Sequence variants of a minibinder against bacterial GTP cyclohydrolase 1

Target, bacterial GTP cyclohydrolase 1: MDKDKIIEGVKLILEGIGEDPVREGLIETPERVAKMYEELVCGYNDSAGTHLEKRFAVENNDIVMEKDIEFYSLCEHHILPFYGRAAIAYIPNGEVIGLSKMARTVEVFAKRLQLQERLTAQIADAFMNELKPKGVMVLIEAEHMCMTMRGIKKPGTKTVTSIARGAFDGNEQLQNKFFRMLERR

Starting minibinder, 63 residues: GPTEEEDEEESVLTFGLAIILGALYVDAHIRGASEEEKRSVKDAYLRTWARFQAAEARLAARQ

In silico complex, binder last:
């Protein structure tokens, strides 16, 4: 990522709309935008395998869920944000990971140019491939800034995607358990 | 009303401004800015996006 190119691009946009990029209210805007993009594309330099490698043995393979995992991503069609919450559940196969590692795995894939459907699948597949649980289910609920429809009348419309893998795939009872656990609180 | 050239310029510039405002909105969230600042940036984005969509609609109507 080339931060200086982003800074210059923001200055050019400001000049194009007739603004002065060095006036007091705007002098810091180009660098602030560039720092935000540096943060939002850092997932390209990260790996889910690294975050999922430390394991803890368990005797009980009962379902593990982390929900309300906040994320921010960029829609690849408009380079505009989409953001919301992810929930991940897996059925262990003798091993579990630390709860902070589930959120870091979301960030690996969210901090990129994305589609919500691809983001959801990438998280689920990373768990299946790296942790090798009996199954995983991922749900993402997000607001897309590019999909804020005509005017202000429908702000906050949310798009929901979900993916079930392994033991969850085609298993209505386990999927219902996932949704019941998600709805708690 | 605006000319076709004016609508094209409005569309391009409001799209560029929307990108900047979208970035600032996410930056405000990551920094933990106040709810007032986050709402102010989001409101500016929504007004800008509405201008973009209106310009696009006028351009589509010319065809």
């Amino acid at each position: 990522m080339d931060k200086d190119k982003i800074i210059e691009g923001v200055k050019l946009i400001l000049e194009g709309i007739g603004e002065d990029p060095v006036r007091e209210g705007l002098i810091e805007t180009p660098e602030r935008v560039a720092k935000m993009y540096e943060e939002l594309v850092c997932g390209y330099n990260d790996s889910a395998g690294t975050h999922l490698e430390k394991r803890f043995a368990v005797e009980n393979n009962d379902i593990v869920m982390e929900k309300d995992i906040e994320f921010y991503s960029l829609c690849e069609h408009h380079i505009l944000p989409f953001y919301g919450r992810a929930a991940i559940a897996y059925i262990p196969n003798g091993e579990v990971i630390g709860l902070s590692k589930m959120a870091r795995t979301v960030e690996v894939f969210a901090k990129r140019l994305q589609l919500q459907e691809r983001l959801t699948a990438q998280i689920a597949d990373a768990f299946m491939n790296e942790l090798k649980p009996k199954g995983v289910m991922v749900l993402i609920e997000a607001e897309h800034m590019c999909m804020t429809m005509r005017g202000i009348k429908k702000p906050g419309t949310k798009t929901v995607t979900s993916i079930a893998r392994g033991a969850f795939d085609g298993n209505e009872q386990l999927q219902n358990k996932f949704f019941r656990m998600l709805e708690r609180r | 009303g605006p000319t076709e050239e004016e609508d094209e310029e409005e569309s391009v510039l409001t799209f560029g401004l929307a990108i900047i405002l979208g970035a600032l909105y996410v930056d405000a969230h990551i920094r933990g800015a106040s709810e007032e600042e986050k709402r102010s940036v989001k409101d500016a984005y929504l007004r800008t996006w509405a201008r973009f969509q209106a310009a696009e609609a006028r351009l589509a109507a010319r065809q």

The site was largely helical and hydrophobic. On the binder's first helix, Leu13, Leu17 and Ile20 covered a patch formed by target Val10, Ile13, Leu14, Gly16 and Ile17. Binder residues 23 to 29 lay across target Val33, Met36, Tyr72, Pro81 and Tyr83. From the second helix, binder Tyr45 and Trp49 met target His78, Leu80, Met145 and Cys146. Salt bridges joined binder Asp27 to target Arg32 and binder Lys42 to target Glu143.

None of these binders was made or assayed; all structures and binding effects are predictions. Each trial was compared with the parent sequence, meaning the best design up to that point.

1. Predicted affinity after mutating leucine 13 to tryptophan and isoleucine 19 to lysine turned out about unchanged. On the first helix, the tryptophan kept the leucine's contacts with target Gly16 and Ile17 and also reached Ile13. Binder position 19, previously in only faint contact, formed hydrogen bonds from its backbone to target Tyr37 and from the lysine to the backbone of target His78. The added contacts brought no net benefit, and neither mutation was kept.

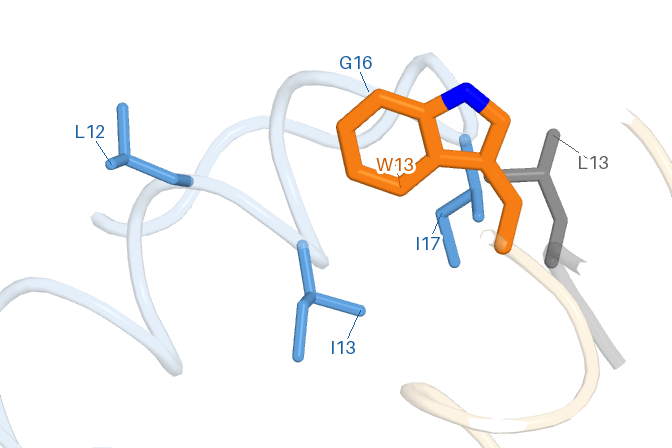
Leucine 13 to tryptophan, with the old side chain in gray, the new one in orange, and target Leu12, Ile13, Gly16 and Ile17 in blue. Throughout, dashed lines are the polar contacts of just the one model drawn; the text goes by what most predictions agree on, which may be fewer bonds.

2. In the modelled complex, glycine 22 to serine was an affinity-neutral change. The glycine had only grazed target Pro81 and Met145, whereas the serine rested against both. There seemed to be room for a small side chain here but little reward for it, and the glycine stayed.

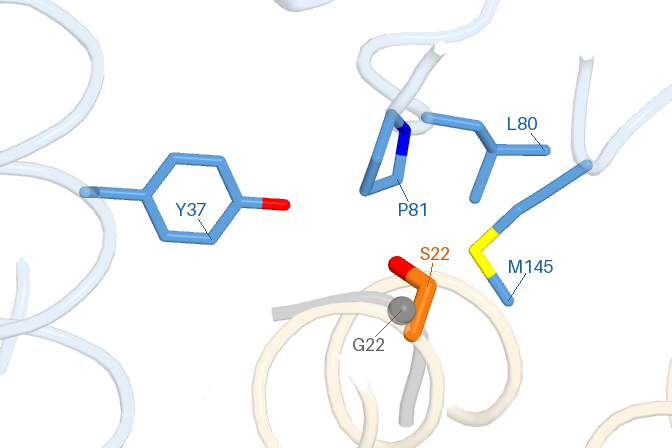
Glycine 22 to serine, beside target Tyr37, Leu80, Pro81 and Met145.

3. Valine 26 to isoleucine was predicted, relative to the parent sequence, to be neutral for binding. The larger side chain held on to target Tyr72 and Pro81 but exchanged Met36 and Leu40 for Tyr83, while binder Ala23 lost its contact with target Met36. One set of hydrophobic contacts apparently replaced another of similar value, and the valine was retained.

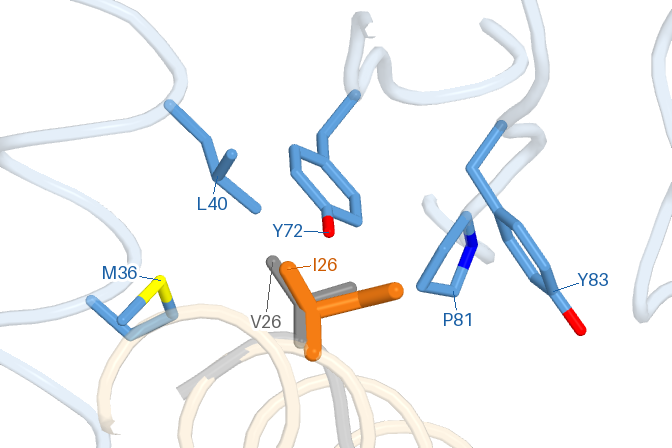
Valine 26 to isoleucine, among target Met36, Leu40, Tyr72, Pro81 and Tyr83.

4. Computed affinity following histidine 29 to arginine turned out higher. The histidine, late in the first helix, had leaned on target Tyr72. The arginine kept that contact, hydrogen-bonded to the same tyrosine and extended to target Tyr83, although binder Asp27 stopped packing against target Arg32. A long side chain ending in a flat, hydrogen-bonding group probably suited these aromatic rings. This variant became the parent sequence.

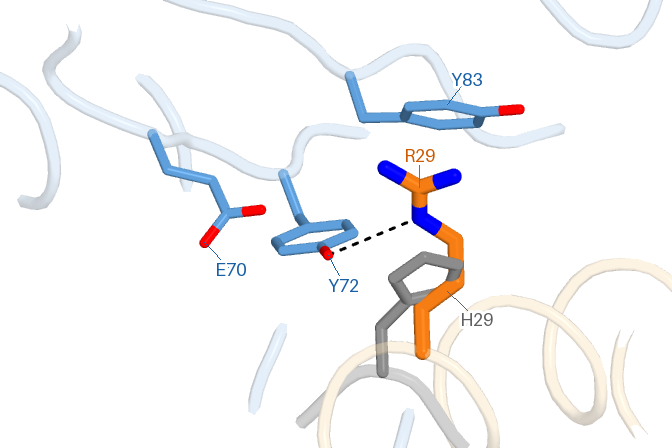
Histidine 29 to arginine, with target Glu70, Tyr72 and Tyr83.

5. For the binder modelled with its target, glutamine 53 to leucine was an affinity-neutral mutation. On the second helix, the glutamine had brushed target Cys146 and Met149, and the leucine settled against Met149. Leucine and methionine are compatible partners, but this contact seemed to add little, and the mutation was dropped.

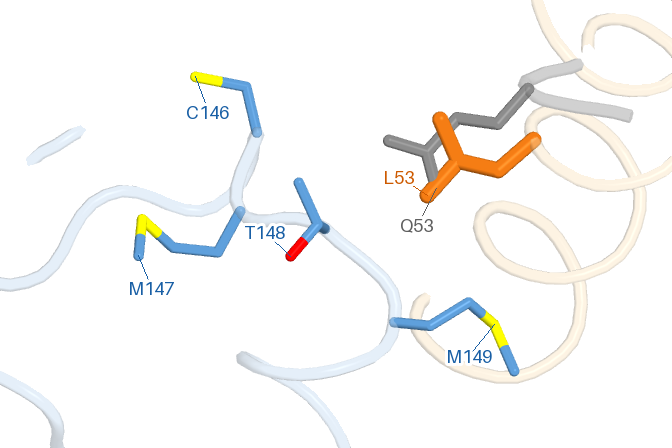
Glutamine 53 to leucine, near target Cys146, Met147, Thr148 and Met149.

6. Alanine 50 to glycine was expected to bind about as well as the parent sequence. Removing the methyl group ended a marginal contact with target Met149 and left this second-helix position without a stable partner. The alanine probably contributed little to the interface, but with nothing gained it remained.

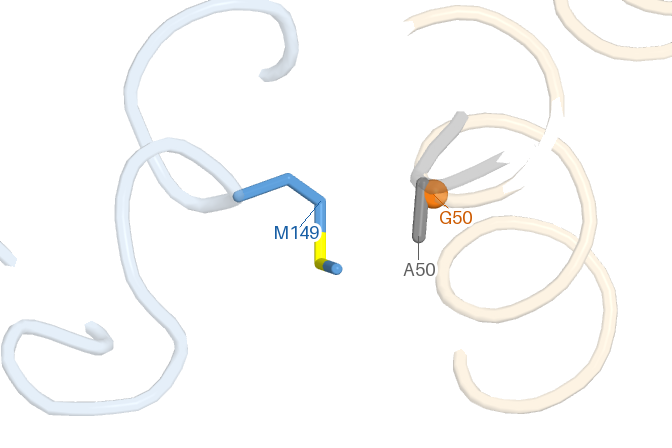
Alanine 50 to glycine, next to target Met149.

7. Predicted affinity following leucine 13 to serine was essentially unchanged. The leucine had covered target Gly16 and Ile17, while the small, polar serine touched only Ile17. The rest of the interface apparently absorbed this loss of hydrophobic coverage. The parent sequence kept its leucine.

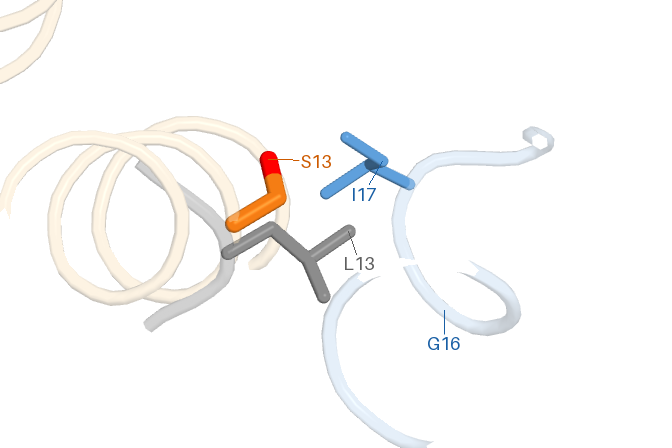
Leucine 13 to serine, facing target Gly16 and Ile17.

8. In the computed complex, tryptophan 49 to isoleucine was an affinity-neutral change. In the parent sequence, the tryptophan lay against target His78, Leu80, Cys146 and Met149 and hydrogen-bonded to the Cys146 backbone. The isoleucine reached only target Thr148 and Met149, and binder Ile20 lost target Leu14. However, binder Phe15 and Phe52 picked up target Met149, and binder Tyr45 gained a hydrogen bond to target Thr148. These adjustments may have made up for the missing ring. The tryptophan was retained.

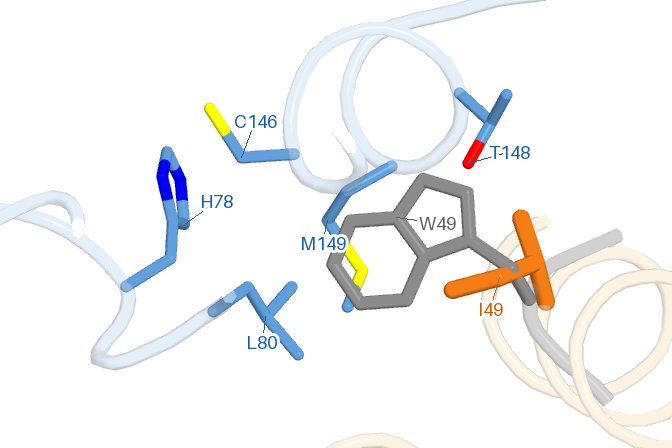
Tryptophan 49 to isoleucine, with target His78, Leu80, Cys146, Thr148 and Met149.

9. Arginine 29 to tyrosine was predicted, relative to the parent sequence, to be detrimental to binding. The new ring still touched target Tyr72 but lost both the hydrogen bond to it and the contact with target Tyr83. Binder Ile19 also parted from target Tyr37, and binder Val26 from target Leu40. As with the earlier histidine, a ring resting on Tyr72 seemed a poor substitute for the reach and hydrogen bonding of arginine, which stayed.

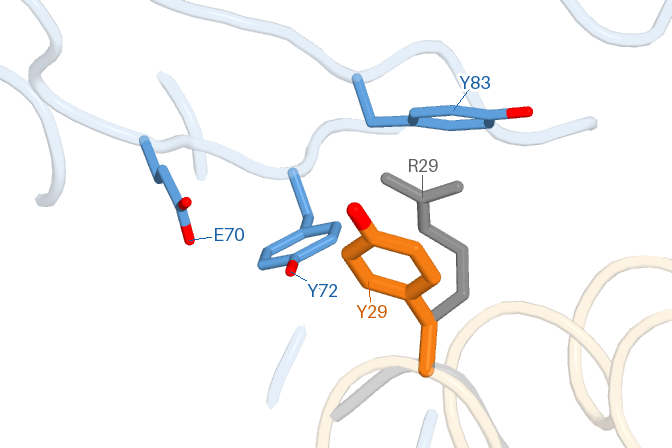
Arginine 29 to tyrosine, beside target Glu70, Tyr72 and Tyr83.

10. Computed affinity after combining leucine 13 to serine with arginine 29 to tyrosine turned out far lower. In the parent sequence, the leucine met target Gly16 and Ile17 and the arginine met target Tyr72 and Tyr83. The variant could not be placed reliably on the target, so its contacts were unknown. Since the serine alone had been neutral and the tyrosine alone less damaging, the leucine may have mattered more once the other end of the helix's contact surface was loosened. Both mutations were discarded.

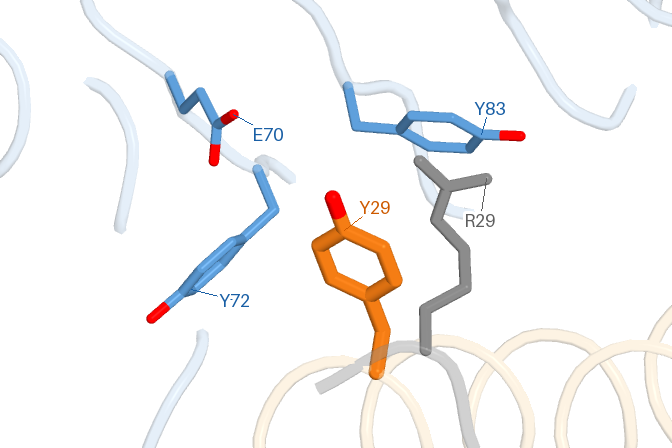
Arginine 29 to tyrosine, one of the paired mutations, with target Glu70, Tyr72 and Tyr83.

11. In the modelled complex, leucine 24 to tryptophan together with tyrosine 45 to tryptophan was an affinity-reducing change. On the first helix, Trp24 kept target Thr29 and Arg32 but lost Val33. On the second, Trp45 still touched target Met145 but gave up the hydrogen bond to its backbone and the contact with target Leu80. Binder Leu13, Ile20 and Ala23 also lost target Ile17, Leu14 and Val33, respectively. The extra bulk may have kept the helices from seating closely, though neither mutation could be blamed individually. The pair was not kept.

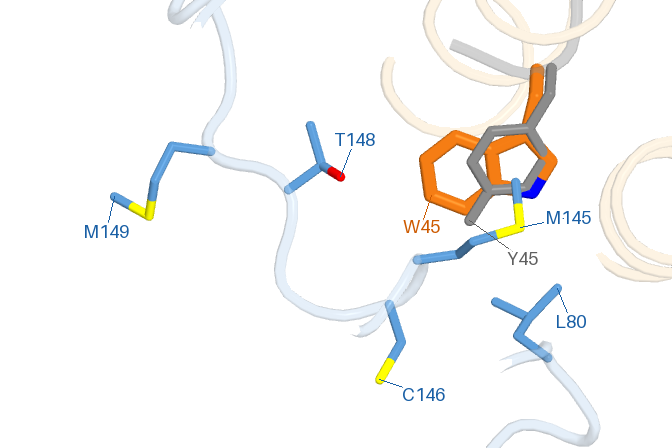
Tyrosine 45 to tryptophan, near target Leu80, Met145, Cys146, Thr148 and Met149.

12. Leucine 46 to isoleucine was expected to be neutral for binding compared with the parent sequence. Moving the branch point of this second-helix side chain shifted its contact from target Met149 to the neighboring Thr148. The two isomers seemed to serve equally well, and the leucine remained.

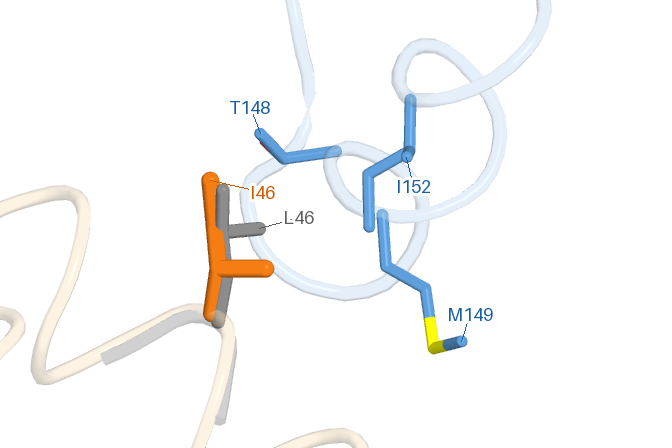
Leucine 46 to isoleucine, with target Thr148, Met149 and Ile152.

13. Predicted affinity following alanine 23 to glutamate turned out far lower. The alanine had sat against target Val33 and Met36, in the middle of the first helix's binding face. No dependable bound structure emerged for the variant. A likely reason is that a longer, charged side chain could neither fit nor stay hydrated against that hydrophobic surface. The alanine was retained.

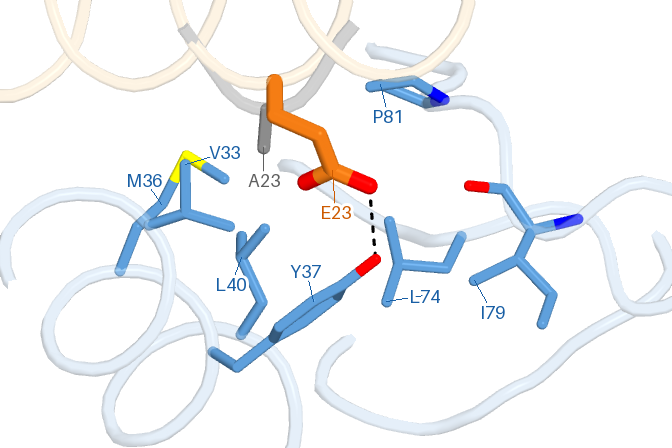
Alanine 23 to glutamate, among target Val33, Met36, Tyr37, Leu40, Leu74, Ile79 and Pro81.

14. For the binder modelled with its target, tryptophan 49 to tyrosine was an affinity-neutral mutation. The smaller ring kept target Leu80 and Cys146 but lost His78, Met149 and the hydrogen bond to the Cys146 backbone. Together with the isoleucine variant, this suggested that several sizeable, mostly nonpolar side chains could serve here. The parent sequence stood.

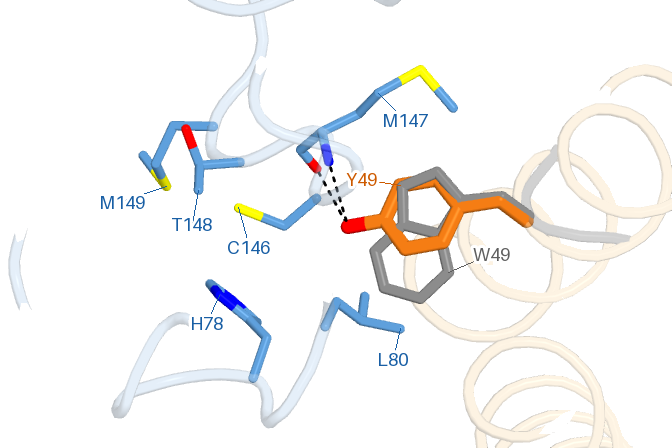
Tryptophan 49 to tyrosine, beside target His78, Leu80 and Cys146 through Met149.

15. Glutamine 53 to glutamate was predicted to be neutral for binding relative to the parent sequence. Where the glutamine had skimmed target Cys146 and Met149, the glutamate lay against target Arg150, and binder Trp49 lost its hydrogen bond to target Cys146. The opposite charges formed no salt bridge in the model, which may be why their proximity brought no gain. The glutamine stayed.

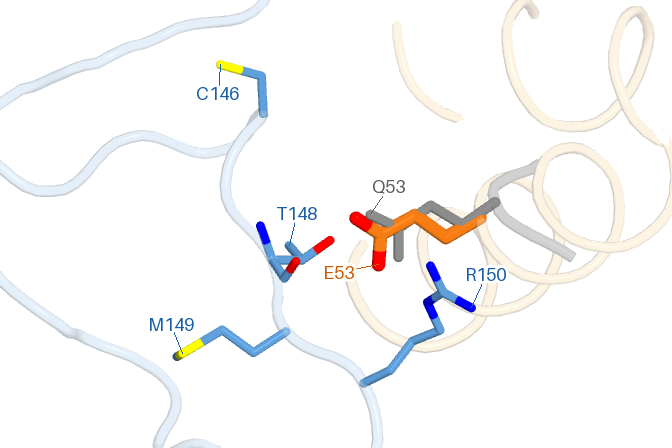
Glutamine 53 to glutamate, with target Cys146, Thr148, Met149 and Arg150.

16. Computed affinity after mutating isoleucine 19 to methionine and tyrosine 45 to phenylalanine turned out higher. The methionine kept the contact with target Tyr37, hydrogen-bonded to it through the binder backbone and also reached target Ile79. Lacking a hydroxyl, the phenylalanine lost the hydrogen bond to the backbone of target Met145, but it added target Met149 to its contacts with Leu80 and Met145. Binder Leu13 let go of target Ile17. A better hydrophobic fit could explain the gain, although the two mutations were not tried separately. Both entered the parent sequence.

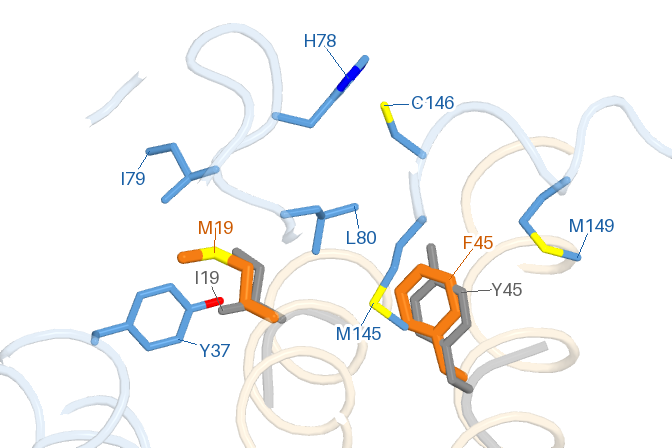
Isoleucine 19 to methionine and tyrosine 45 to phenylalanine, with target Tyr37, His78, Ile79, Leu80, Met145, Cys146 and Met149.

17. In the modelled complex, methionine 19 to arginine was an affinity-neutral change. The arginine preserved the backbone hydrogen bond to target Tyr37 and the contact with target Ile79, trading packing against Tyr37 for a hydrogen bond to the backbone of target His78. Binder Ala50 gained target Arg150, while binder Leu46 lost target Met149. Length and flexibility may have mattered more here than charge. The methionine was carried forward.

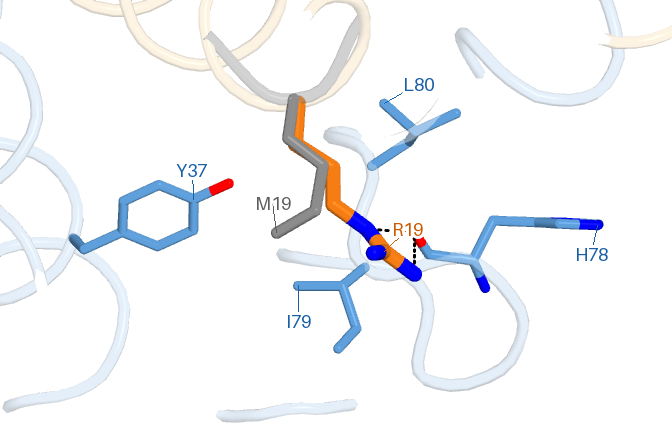
Methionine 19 to arginine, near target Tyr37, His78, Ile79 and Leu80.

18. Phenylalanine 15 to histidine was predicted, relative to the parent sequence, to be beneficial for binding. From the first helix, both rings rested on target His78, but the histidine also hydrogen-bonded to its backbone. Binder Phe52 joined in against His78, while binder Met19 and Leu46 stopped packing against target Tyr37 and Met149, respectively. A ring with a polar nitrogen probably matched this target loop better than a purely hydrocarbon one. The mutation was kept.

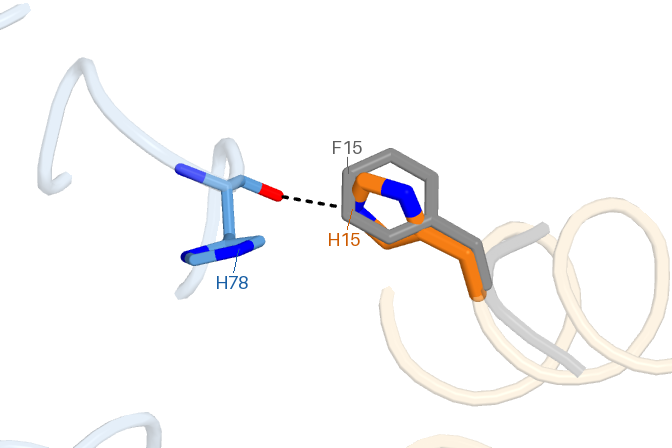
Phenylalanine 15 to histidine, next to target His78.

The best design overall carried phenylalanine 15 to histidine, isoleucine 19 to methionine, histidine 29 to arginine and tyrosine 45 to phenylalanine. Its predicted binding was far better than that of the starting minibinder.

Final sequence: GPTEEEDEEESVLTHGLAMILGALYVDARIRGASEEEKRSVKDAFLRTWARFQAAEARLAARQ

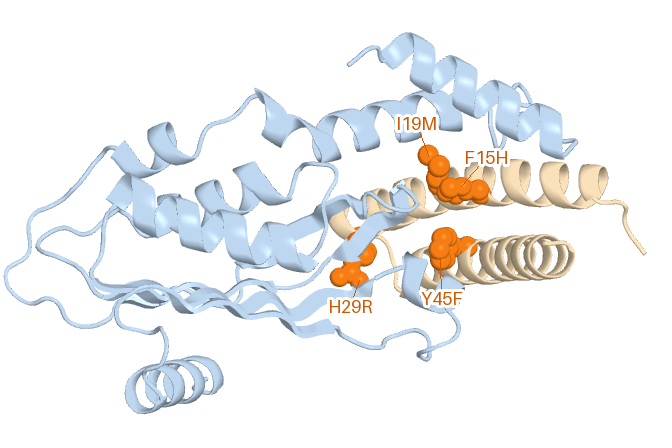
The whole final complex, with the target in pale blue, the binder in pale orange, and side chains that differ from the start as orange spheres.

Against this target, the predictions favor a closely fitting hydrophobic face supported by well-placed hydrogen bonds. On the binder, they favor arginine at 29 for target Tyr72 and Tyr83, histidine at 15 for the target His78 loop, and the small alanine at 23 against target Met36. They also favor the pairing of a long, flexible residue at 19 with phenylalanine at 45, which covers target Leu80 and Met145. Binder Leu17, Ile20, Leu24, Tyr25, Val26 and Trp49 supplied much of the remaining packing, and the salt bridges from binder Asp27 and Lys42 persisted, though they were never varied.

Binder positions 13, 22, 26, 46, 49, 50 and 53 accepted the single mutations tried without predicted gain, so an extra contact did not by itself mean a better design. The predictions disfavor glutamate at 23, tyrosine or histidine at 29, and tryptophans at 24 and 45 together. They also warn against shrinking Leu13 when Arg29 has been replaced, because a mutation tolerated alone may be costly once another part of the interface is weakened.